The target is a DUF4252 domain-containing protein from Bacteroidota.

Target sequence: MRYFVAACVLGVIALSCHNENELESYVPLNLMEYGVPLTILAPDSAEVKTMDMGFMKDVTVKKDPDYYVQIYASEATTRDVAKVLAEQLAEVKNGRYFKAIVREEPAGFIYQTAVDSSNTNYGFRYVRIQGDNEFIFQTGLIGTFTLDEVERMYKAVQGTE

Starting minibinder sequence: MDEAEEKAEKDFEEYFEQHRDEGDDLDPATLLLAADNFPQVYKFMLKKLKESIRRERRRRRRR

The two are predicted to dock like this:
Amino acid sequence: MRYFVAACVLGVIALSCHNENELESYVPLNLMEYGVPLTILAPDSAEVKTMDMGFMKDVTVKKDPDYYVQIYASEATTRDVAKVLAEQLAEVKNGRYFKAIVREEPAGFIYQTAVDSSNTNYGFRYVRIQGDNEFIFQTGLIGTFTLDEVERMYKAVQGTE
Amino acid sequence: MDEAEEKAEKDFEEYFEQHRDEGDDLDPATLLLAADNFPQVYKFMLKKLKESIRRERRRRRRR
């Protein structure tokens, strides 16, 4: 009887610590070699692709099936993060399949889309203005993600700051 | 400018083509969500290109 109680308590503590460690599976990824002077968290061995159009740079960081981050880098037209985020929020709300804002913060938000009651998706937007550069972070253009996956990517793009 | 807009359209077409192969074997709901995403990216790219052109013209006039 006494040994069973002690084993249950130890088991509960171990499970709690294990759940908090899943975010530690991401590693720092320095994007400077791709022209983005930022470090984000990403799965080890994530694939990075870039397209430089001159006026804008597209950097994708992908590890199937649960990590696909899109980064748009361009020249900033303002220092006002709230203004840029409000523009992003308005575009997301105008999407055909927009359903709800799940979480809203000063520099980013998480949202829900649904094609119908059985087909729900989640996405995020995060804005960073650094010097003369504007960076928009979001989920990839193709794919569907759970809320838990989006929350991890949303935290990961904010880095270790 | 007509030339800048033509370049933006060509760059977007190449961008879209790079992502089209990712759409193979996707279910209809995922394709519908993607179809909503790409026009928004084009609009964003065109906005950023126009902003870039206006800033370059202002820089040249001040110098």
């Amino acid at each position: 009887m006494r040994y069973f109680v002690a084993a249950c308590v130890l088991g509960v503590i171990a499970l709690s610590c294990h759940n908090e460690n899943e975010l530690e599976s991401y590693v720092p990824l320095n994007l400077m070699e791709y022209g983005v002077p930022l470090t984000i968290l990403a799965p080890d061995s994530a694939e990075v692709k870039t397209m430089d159009m001159g006026f804008m740079k597209d950097v994708t960081v992908k590890k199937d099936p649960d990590y696909y981050v899109q980064i748009y880098a361009s020249e900033a037209t303002t220092r006002d993060v709230a203004k840029v985020l409000a523009e992003q929020l308005a575009e997301v709300k105008n999407g055909r399949y927009f359903k709800a804002i799940v979480r809203e913060e000063p520099a980013g938000f998480i949202y829900q889309t649904a094609v119908d009651s059985s087909n729900t998706n989640y996405g995020f937007r995060y804005v960073r203005i650094q010097g003369d550069n504007e960076f928009i972070f979001q989920t990839g253009l193709i794919g569907t993600f759970t809320l838990d996956e989006v929350e991890r990517m949303y935290k990961a793009v904010q880095g270790t700051e | 400018m007509d030339e800048a807009e033509e370049k933006a359209e060509k760059d977007f077409e190449e961008y879209f083509e790079q992502h089209r192969d990712e759409g193979d074997d996707l279910d209809p709901a995922t394709l519908l969500l993607a179809a909503d995403n790409f026009p928004q990216v084009y609009k964003f790219m065109l906005k950023k290109l126009k902003e870039s052109i206006r800033r370059e013209r202002r820089r040249r006039r001040r110098r």

Every structure and effect described here is computed, and none comes from a binding measurement.

## Mutant 1

Lys48, in the binder's second helix, lies against the target's Phe55 and Met56, hydrogen-bonds to Ser74 and forms a salt bridge with Glu134. Does Lys48Ser disrupt association?

Result: Yes, predicted association is severely disrupted, and the parent sequence stays. No reliable bound arrangement emerges. Serine probably lacks both the reach and the positive charge this site needs.

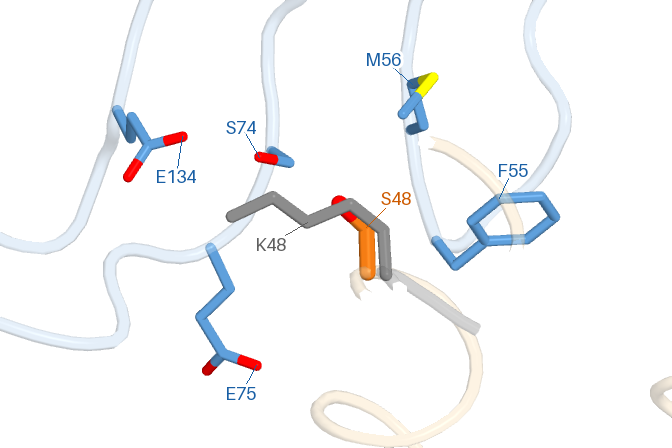
Lys48Ser near the target's Phe55, Ser74 and Glu134, with the old side chain gray, the new one orange and target residues blue. The close-ups each come from a single predicted structure, whose polar contacts are dashed; the text goes by what most predictions agree on, which may be fewer bonds.

## Mutant 2

The binder's neighboring Leu49 rests on the target's Phe55. Would Leu49Ala make a stronger or weaker binder?

Result: Neither; predicted binding is comparable, and the parent is kept. Alanine still reaches Phe55, so leucine's extra bulk seems dispensable.

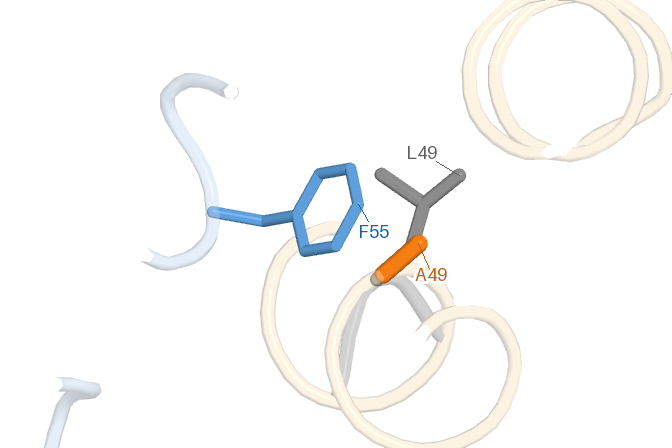
Leu49Ala beside the target's Phe55.

## Mutant 3

Arg59, near the end of the binder's second helix, forms a salt bridge with the target's Glu75. Should we worry that Arg59Lys might wreck binding?

Result: No, it seems to leave predicted binding alone, and the parent stays. Lysine makes no lasting contact, suggesting that this peripheral bridge contributes little.

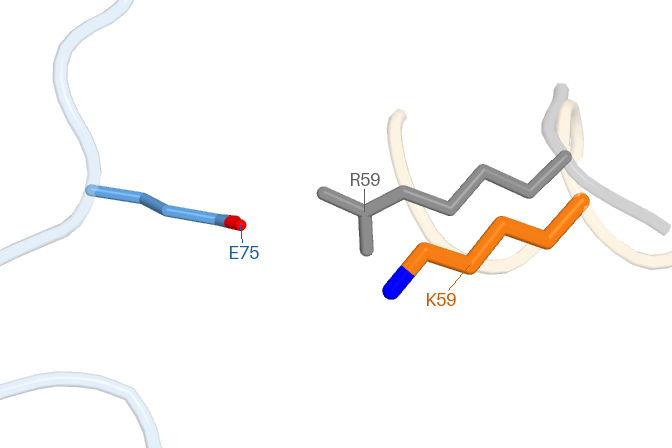
Arg59Lys with the target's Glu75.

## Mutant 4

Phe44, in the binder's second helix, sits against the target's Met56, Tyr72 and Ile136. Put plainly, does Phe44Tyr help or harm binding?

Result: It helps, by prediction, and this mutant becomes the parent sequence. The ring stays on Met56 and Ile136, while the added hydroxyl hydrogen-bonds to the target's Glu134. Tyrosine probably suits a hydrophobic patch with a polar rim.

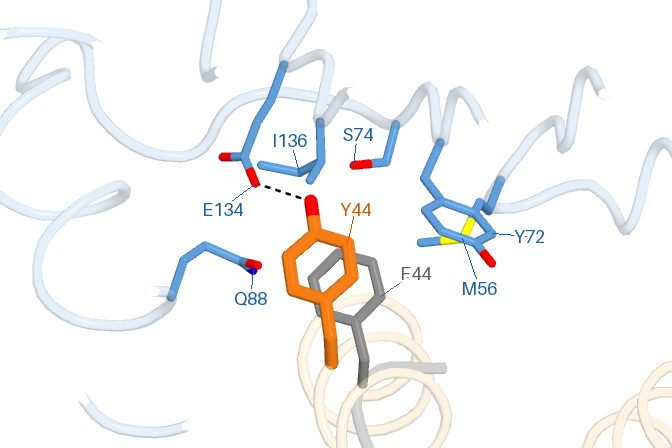
Phe44Tyr among the target's Met56, Tyr72, Glu134 and Ile136.

## Mutant 5

Glu14, in the binder's first helix, has no persistent target contact in the current parent. Suppose Glu14Asp were introduced: what would happen to binding?

Result: Little change is predicted, and the parent is retained. Aspartate keeps the charge and also stays clear of the target, so the shortening probably goes unnoticed.

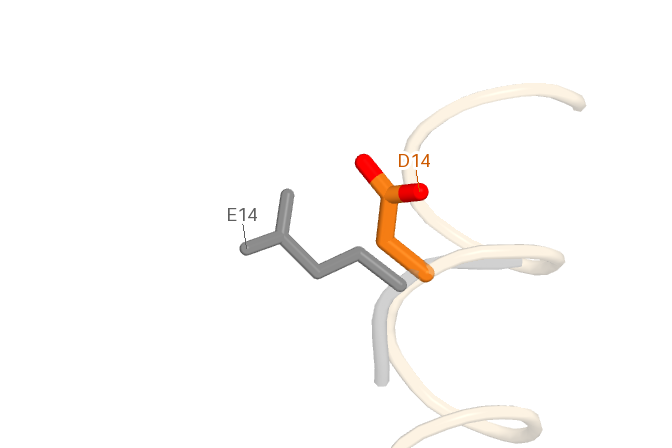
Glu14Asp, with no target residue near enough to draw.

## Mutant 6

Tyr15, in the binder's first helix, contacts the target's Met51 and Leu141 and hydrogen-bonds to Asp58, Gln70 and Tyr72. The binder's Lys7 and Pro39 make no lasting contacts. Are Lys7Leu, Tyr15Phe and Pro39Lys together harmful or helpful?

Result: Helpful, the prediction suggests, and all three enter the parent. Phe15 gives up the hydrogen bonds but lies against the target's Met51, Asp58, Tyr72 and Leu141. Leu7 and Lys39 remain off the interface. Ring packing may matter more here than the hydroxyl, though no single substitution can be credited.

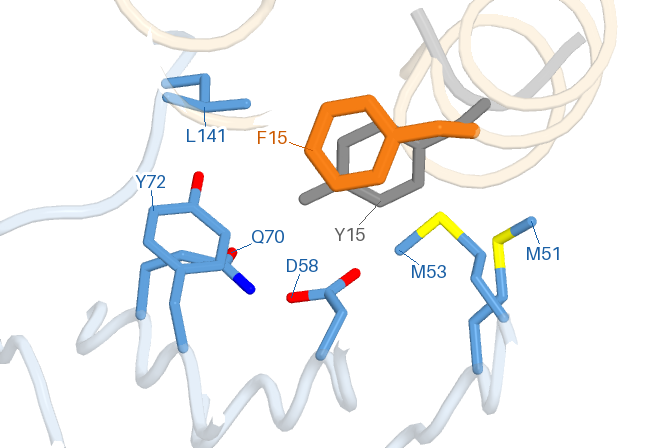
Tyr15Phe with the target's Met51, Asp58, Gln70, Tyr72 and Leu141.

## Mutant 7

Met45, in the binder's second helix, meets a target loop at Met53, Phe55 and Met56. Does Met45Ile disrupt association?

Result: No, predicted association is essentially unaffected, and the parent stays. Isoleucine loses Met53 but keeps Phe55 and Met56, apparently enough hydrophobic contact for this loop.

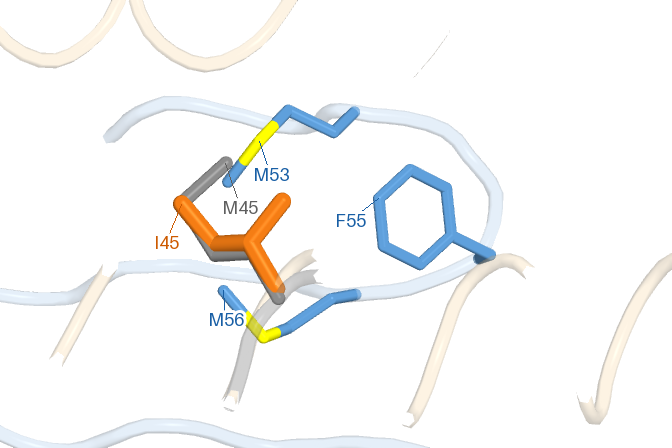
Met45Ile against the target's Met53, Phe55 and Met56.

## Mutant 8

The binder's Gln18 touches the target's Met51 and hydrogen-bonds to the Thr50 backbone. Binder Lys43 pairs with target Glu91, and binder Tyr44 now hydrogen-bonds to target Ser74 and Glu134 from its hydrophobic patch. Would Gln18Leu, Lys43Thr and Tyr44Trp make a stronger or weaker binder?

Result: Weaker, as modelled, so the parent is kept. Leu18 only grazes the target, Thr43 loses the salt bridge, and Trp44 keeps the packing without the hydrogen bonds. Any of these polar losses could be responsible.

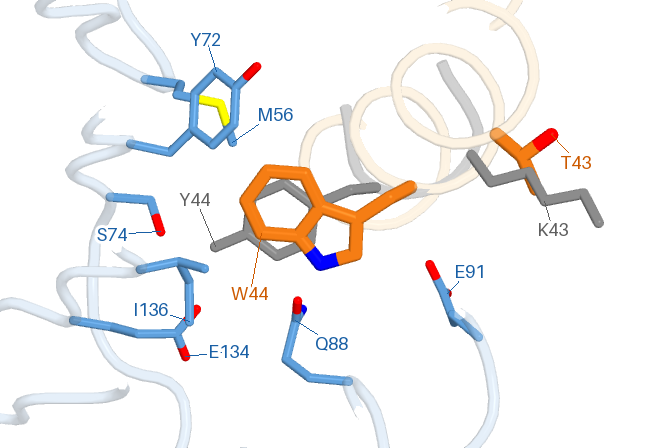
Tyr44Trp and Lys43Thr near the target's Ser74, Glu91, Glu134 and Ile136.

## Mutant 9

Asp11, in the binder's first helix, rests against the target's Met53. Should we fear that Asp11Ala might wreck binding?

Result: Yes, binding is predicted to worsen sharply, and the parent stays. Alanine loses the contact, and elsewhere the binder's Phe15 leaves the target's Tyr72. Aspartate may help position the first helix, but its modest contact does not explain so large an effect.

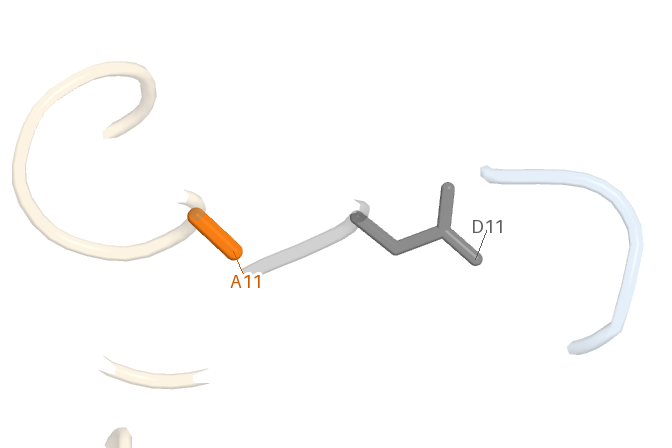
Asp11Ala, with the old binder overlaid on the new pose and no target residue near enough to draw.

## Mutant 10

Gln18, in the binder's first helix, meets a target strand at Met51 and the Thr50 backbone. In plain terms, does Gln18His help or harm binding?

Result: It is predicted to help, and His18 joins the parent sequence. Histidine lies against the target's Lys49 and Met51, with a backbone hydrogen bond to Lys49. The binder's Asp21 and Glu22 also gain salt bridges to that lysine. The flat, polar ring may seat this end of the helix better against the strand.

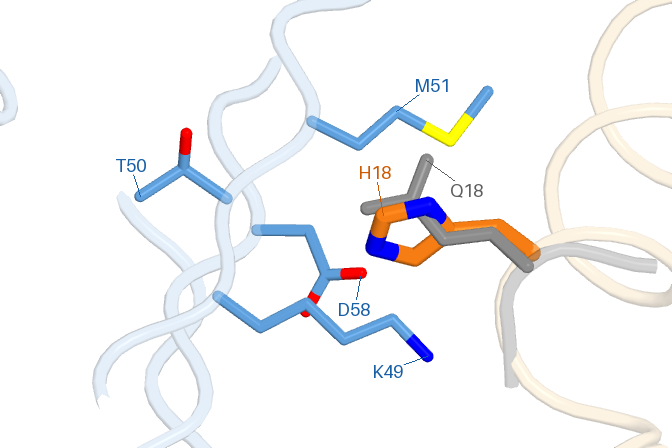
Gln18His alongside the target's Lys49, Thr50, Met51 and Asp58.

## Mutant 11

Leu32, early in the binder's second helix, nestles against the target's Tyr97 and Val115. Suppose Leu32Gly were introduced: what would happen to binding?

Result: It is expected to weaken greatly, so the parent is kept. The binder shifts, and glycine makes only a backbone hydrogen bond to the target's Arg96. Lost hydrophobic packing and a more flexible helix may leave the binder prone to slipping.

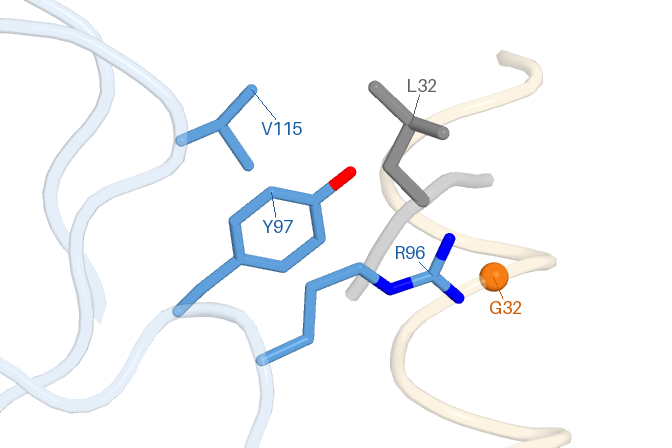
Leu32Gly near the target's Arg96, Tyr97 and Val115.

## Mutant 12

In the binder's second helix, Thr30 touches the target's Gly143, Leu32 its Tyr97 and Val115, and Met45 its Met53, Phe55 and Met56. Are Thr30Ala, Leu32Gly and Met45Ile together harmful or helpful?

Result: Neither, by prediction, and the parent stays. Ala30 brushes the target's Thr144, Gly32 brushes Tyr97, and Ile45 keeps Phe55 and Met56. The contacts do not explain why glycine is tolerated here, but its cost appears to depend on the surrounding sequence.

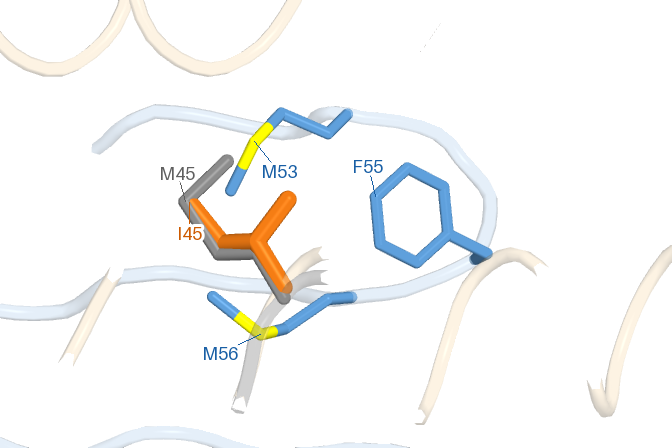
Met45Ile with the target's Met53, Phe55 and Met56.

## Mutant 13

With His18 in the parent, the binder's Asp11 rests on the target's Phe55. Does Asp11Ala disrupt association in this setting?

Result: Yes, predicted association is again severely disrupted, and the parent is retained. Alanine makes no lasting contact, while the binder's His18 and His19 lose the target's Lys49 and Leu141, respectively. This supports an indirect role for aspartate in placing the first helix.

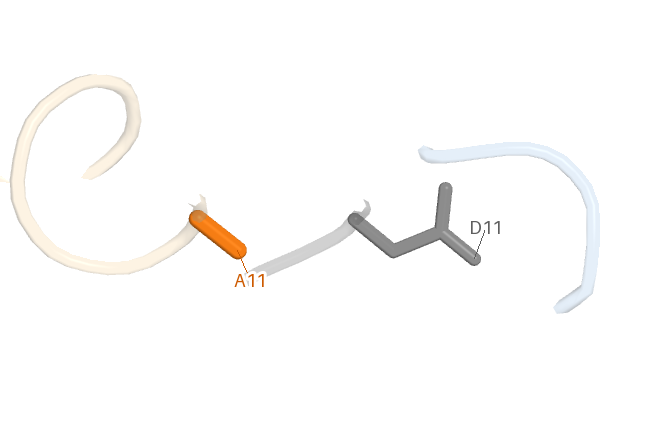
Asp11Ala, with the old binder superposed on the new pose and no target residue within drawing range.

## Mutant 14

Along the binder's second helix, Phe38 covers the target's Leu141 and Ile142, Gln40 hydrogen-bonds to its Arg125, and Leu49 touches its Phe55. Would Phe38Leu, Gln40Glu and Leu49Met make a stronger or weaker binder?

Result: Neither; predicted binding is much as before, and the parent stays. Leu38 only skims the target's Leu141, Glu40 forms a salt bridge with Arg125, and Met49 keeps Phe55. The new charge pair may offset lost packing, or each change may matter little.

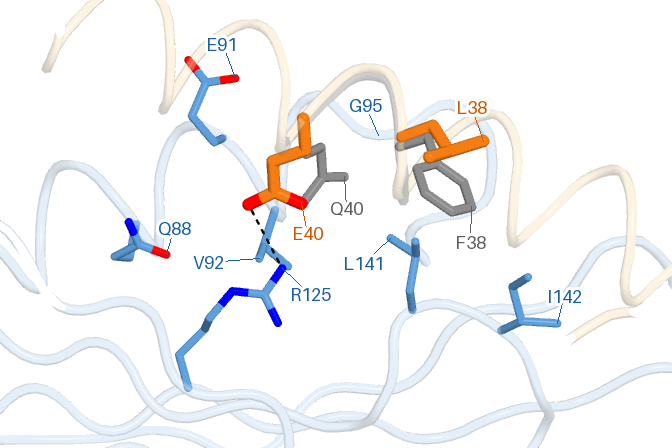
Gln40Glu and Phe38Leu near the target's Glu91, Arg125, Leu141 and Ile142.

## Mutant 15

The binder's Phe15 sits among the target's Met51, Met53, Asp58, Tyr72 and Leu141. Binder Thr30 touches target Gly143, and binder Ser52 grazes target Phe55. Should we worry about Phe15Ile, Thr30Leu and Ser52Glu together?

Result: Yes, binding is predicted to worsen, and the parent is kept. Ile15 reaches only the methionines, Leu30 moves to the target's Thr144, and Glu52 contacts Phe55 but approaches the target's negative Glu75. An underfilled site and charge repulsion are both plausible causes.

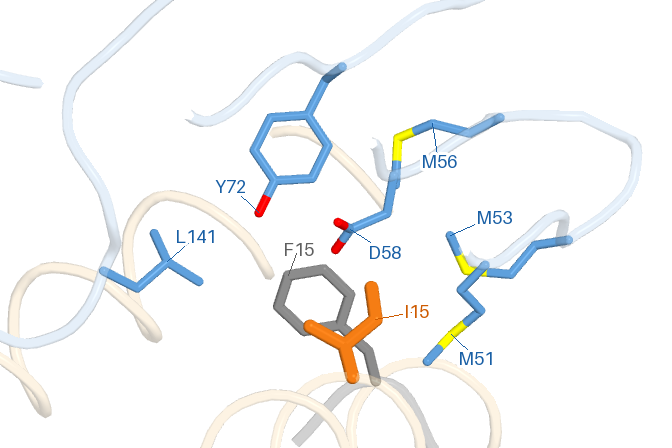
Phe15Ile among the target's Met51, Met53, Asp58, Tyr72 and Leu141.

## Mutant 16

The binder's Arg20 brushes the target's Ile142. Binder Glu22 pairs with target Lys49 and hydrogen-bonds to Tyr68, while binder Met45 meets target Met53, Phe55 and Met56. Simply put, do Arg20Gln, Glu22Gln and Met45Ala help or harm binding?

Result: They harm predicted binding, so the parent stays. Gln20 loses contact, Gln22 keeps Tyr68 without the salt bridge, and Ala45 loses Met53. Isoleucine lost Met53 harmlessly, so the missing charge or alanine's small size seems more suspect, though neither is isolated.

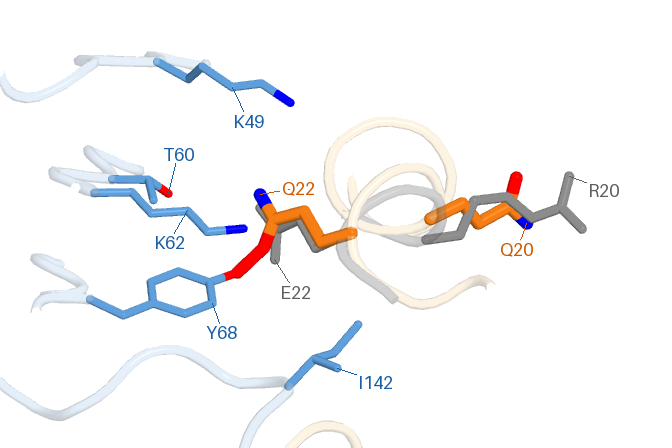
Glu22Gln and Arg20Gln near the target's Lys49, Tyr68 and Ile142.

## Mutant 17

In the binder's first helix, His18 contacts the target's Lys49 and Met51, His19 its Asp58 and Leu141, and Glu22 its Lys49 and Tyr68. Suppose His18Leu, His19Thr and Glu22Asp were introduced: what would happen to binding?

Result: It is predicted to weaken, and the parent is retained. None of the new residues holds a contact, and the binder's Phe15 loses the target's Met51 and Asp58. This stretch probably needs polar side chains with enough reach, although the individual effects cannot be separated.

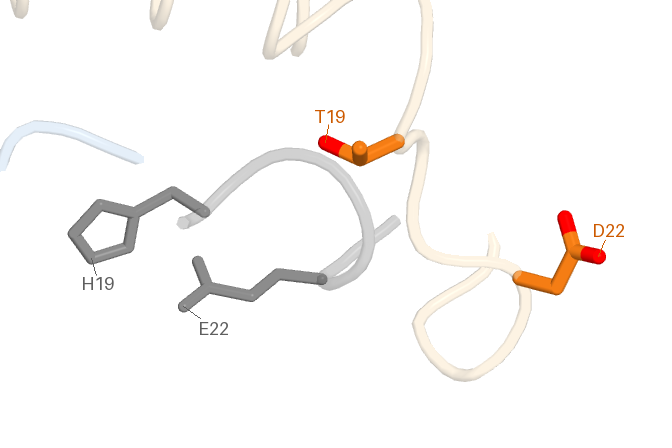
His19Thr and Glu22Asp, with the old binder overlaid on the new pose and no target residue near enough to draw.

## Mutant 18

In the binder's second helix, Asp36 lies along the target's Gly95, Arg96 and Tyr97, Phe38 covers its Leu141 and Ile142, and Glu51 touches its Thr77. Are Asp36Glu, Phe38Val and Glu51Asp together harmful or helpful?

Result: Harmful, according to the prediction, and the parent stays. Glu36 and Asp51 preserve their contacts, whereas Val38 no longer reaches the target. Valine's size is a possible cause, but leucine also gave up most of that packing in a tolerated mutant, so the explanation is uncertain.

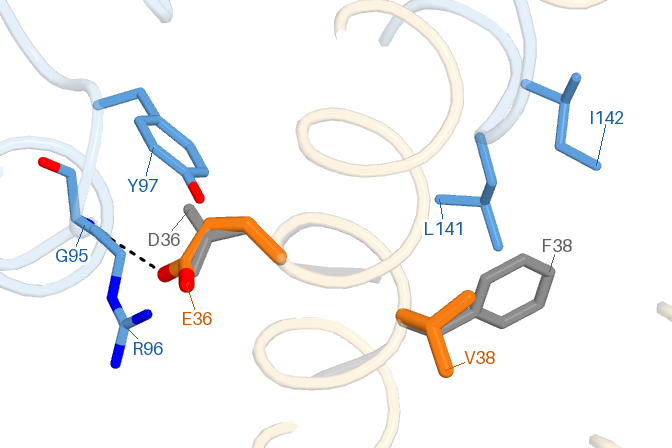
Asp36Glu and Phe38Val with the target's Arg96, Tyr97, Leu141 and Ile142.

## The best design and what the target wants

Mutant 10 is the best overall, with far better predicted binding than the start. It carries Lys7Leu, Tyr15Phe, Gln18His, Pro39Lys and Phe44Tyr.

Final sequence: MDEAEELAEKDFEEFFEHHRDEGDDLDPATLLLAADNFKQVYKYMLKKLKESIRRERRRRRRR

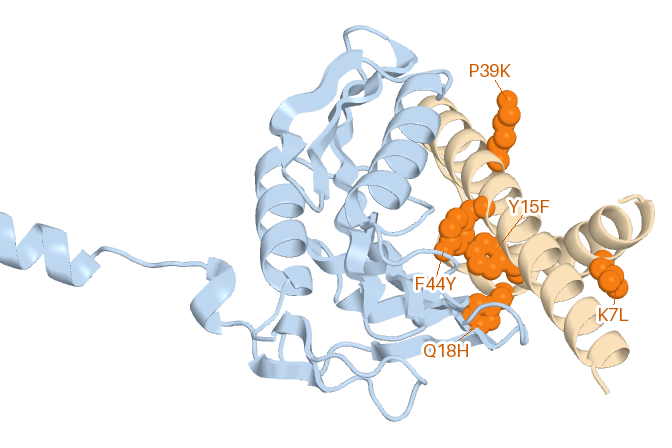
The final complex, with the target pale blue, the binder pale orange and side chains that differ from the start as orange spheres.

On the binder's second helix, the predictions favor tyrosine at 44, packing on the target's Met56 and Ile136 while bonding to Glu134, and a long, positive lysine at 48 for the same glutamate. Leucine is the safer choice at 32, against the target's Tyr97 and Val115. Less certainly, they favor sizeable hydrophobic residues at 38 and 45.

On the first helix, they favor aspartate at 11 and histidine at 18. Combined substitutions also point to an aromatic ring at 15, histidine at 19, and glutamate at 22 to reach the target's Lys49.

Binder positions 14, 49 and 59 tolerate the replacements tried. The predictions argue most strongly against serine at 48, alanine at 11 and glycine alone at 32, and more tentatively against stripping polar contacts from 18, 43 and 44 or placing negative charge near the target's Glu75.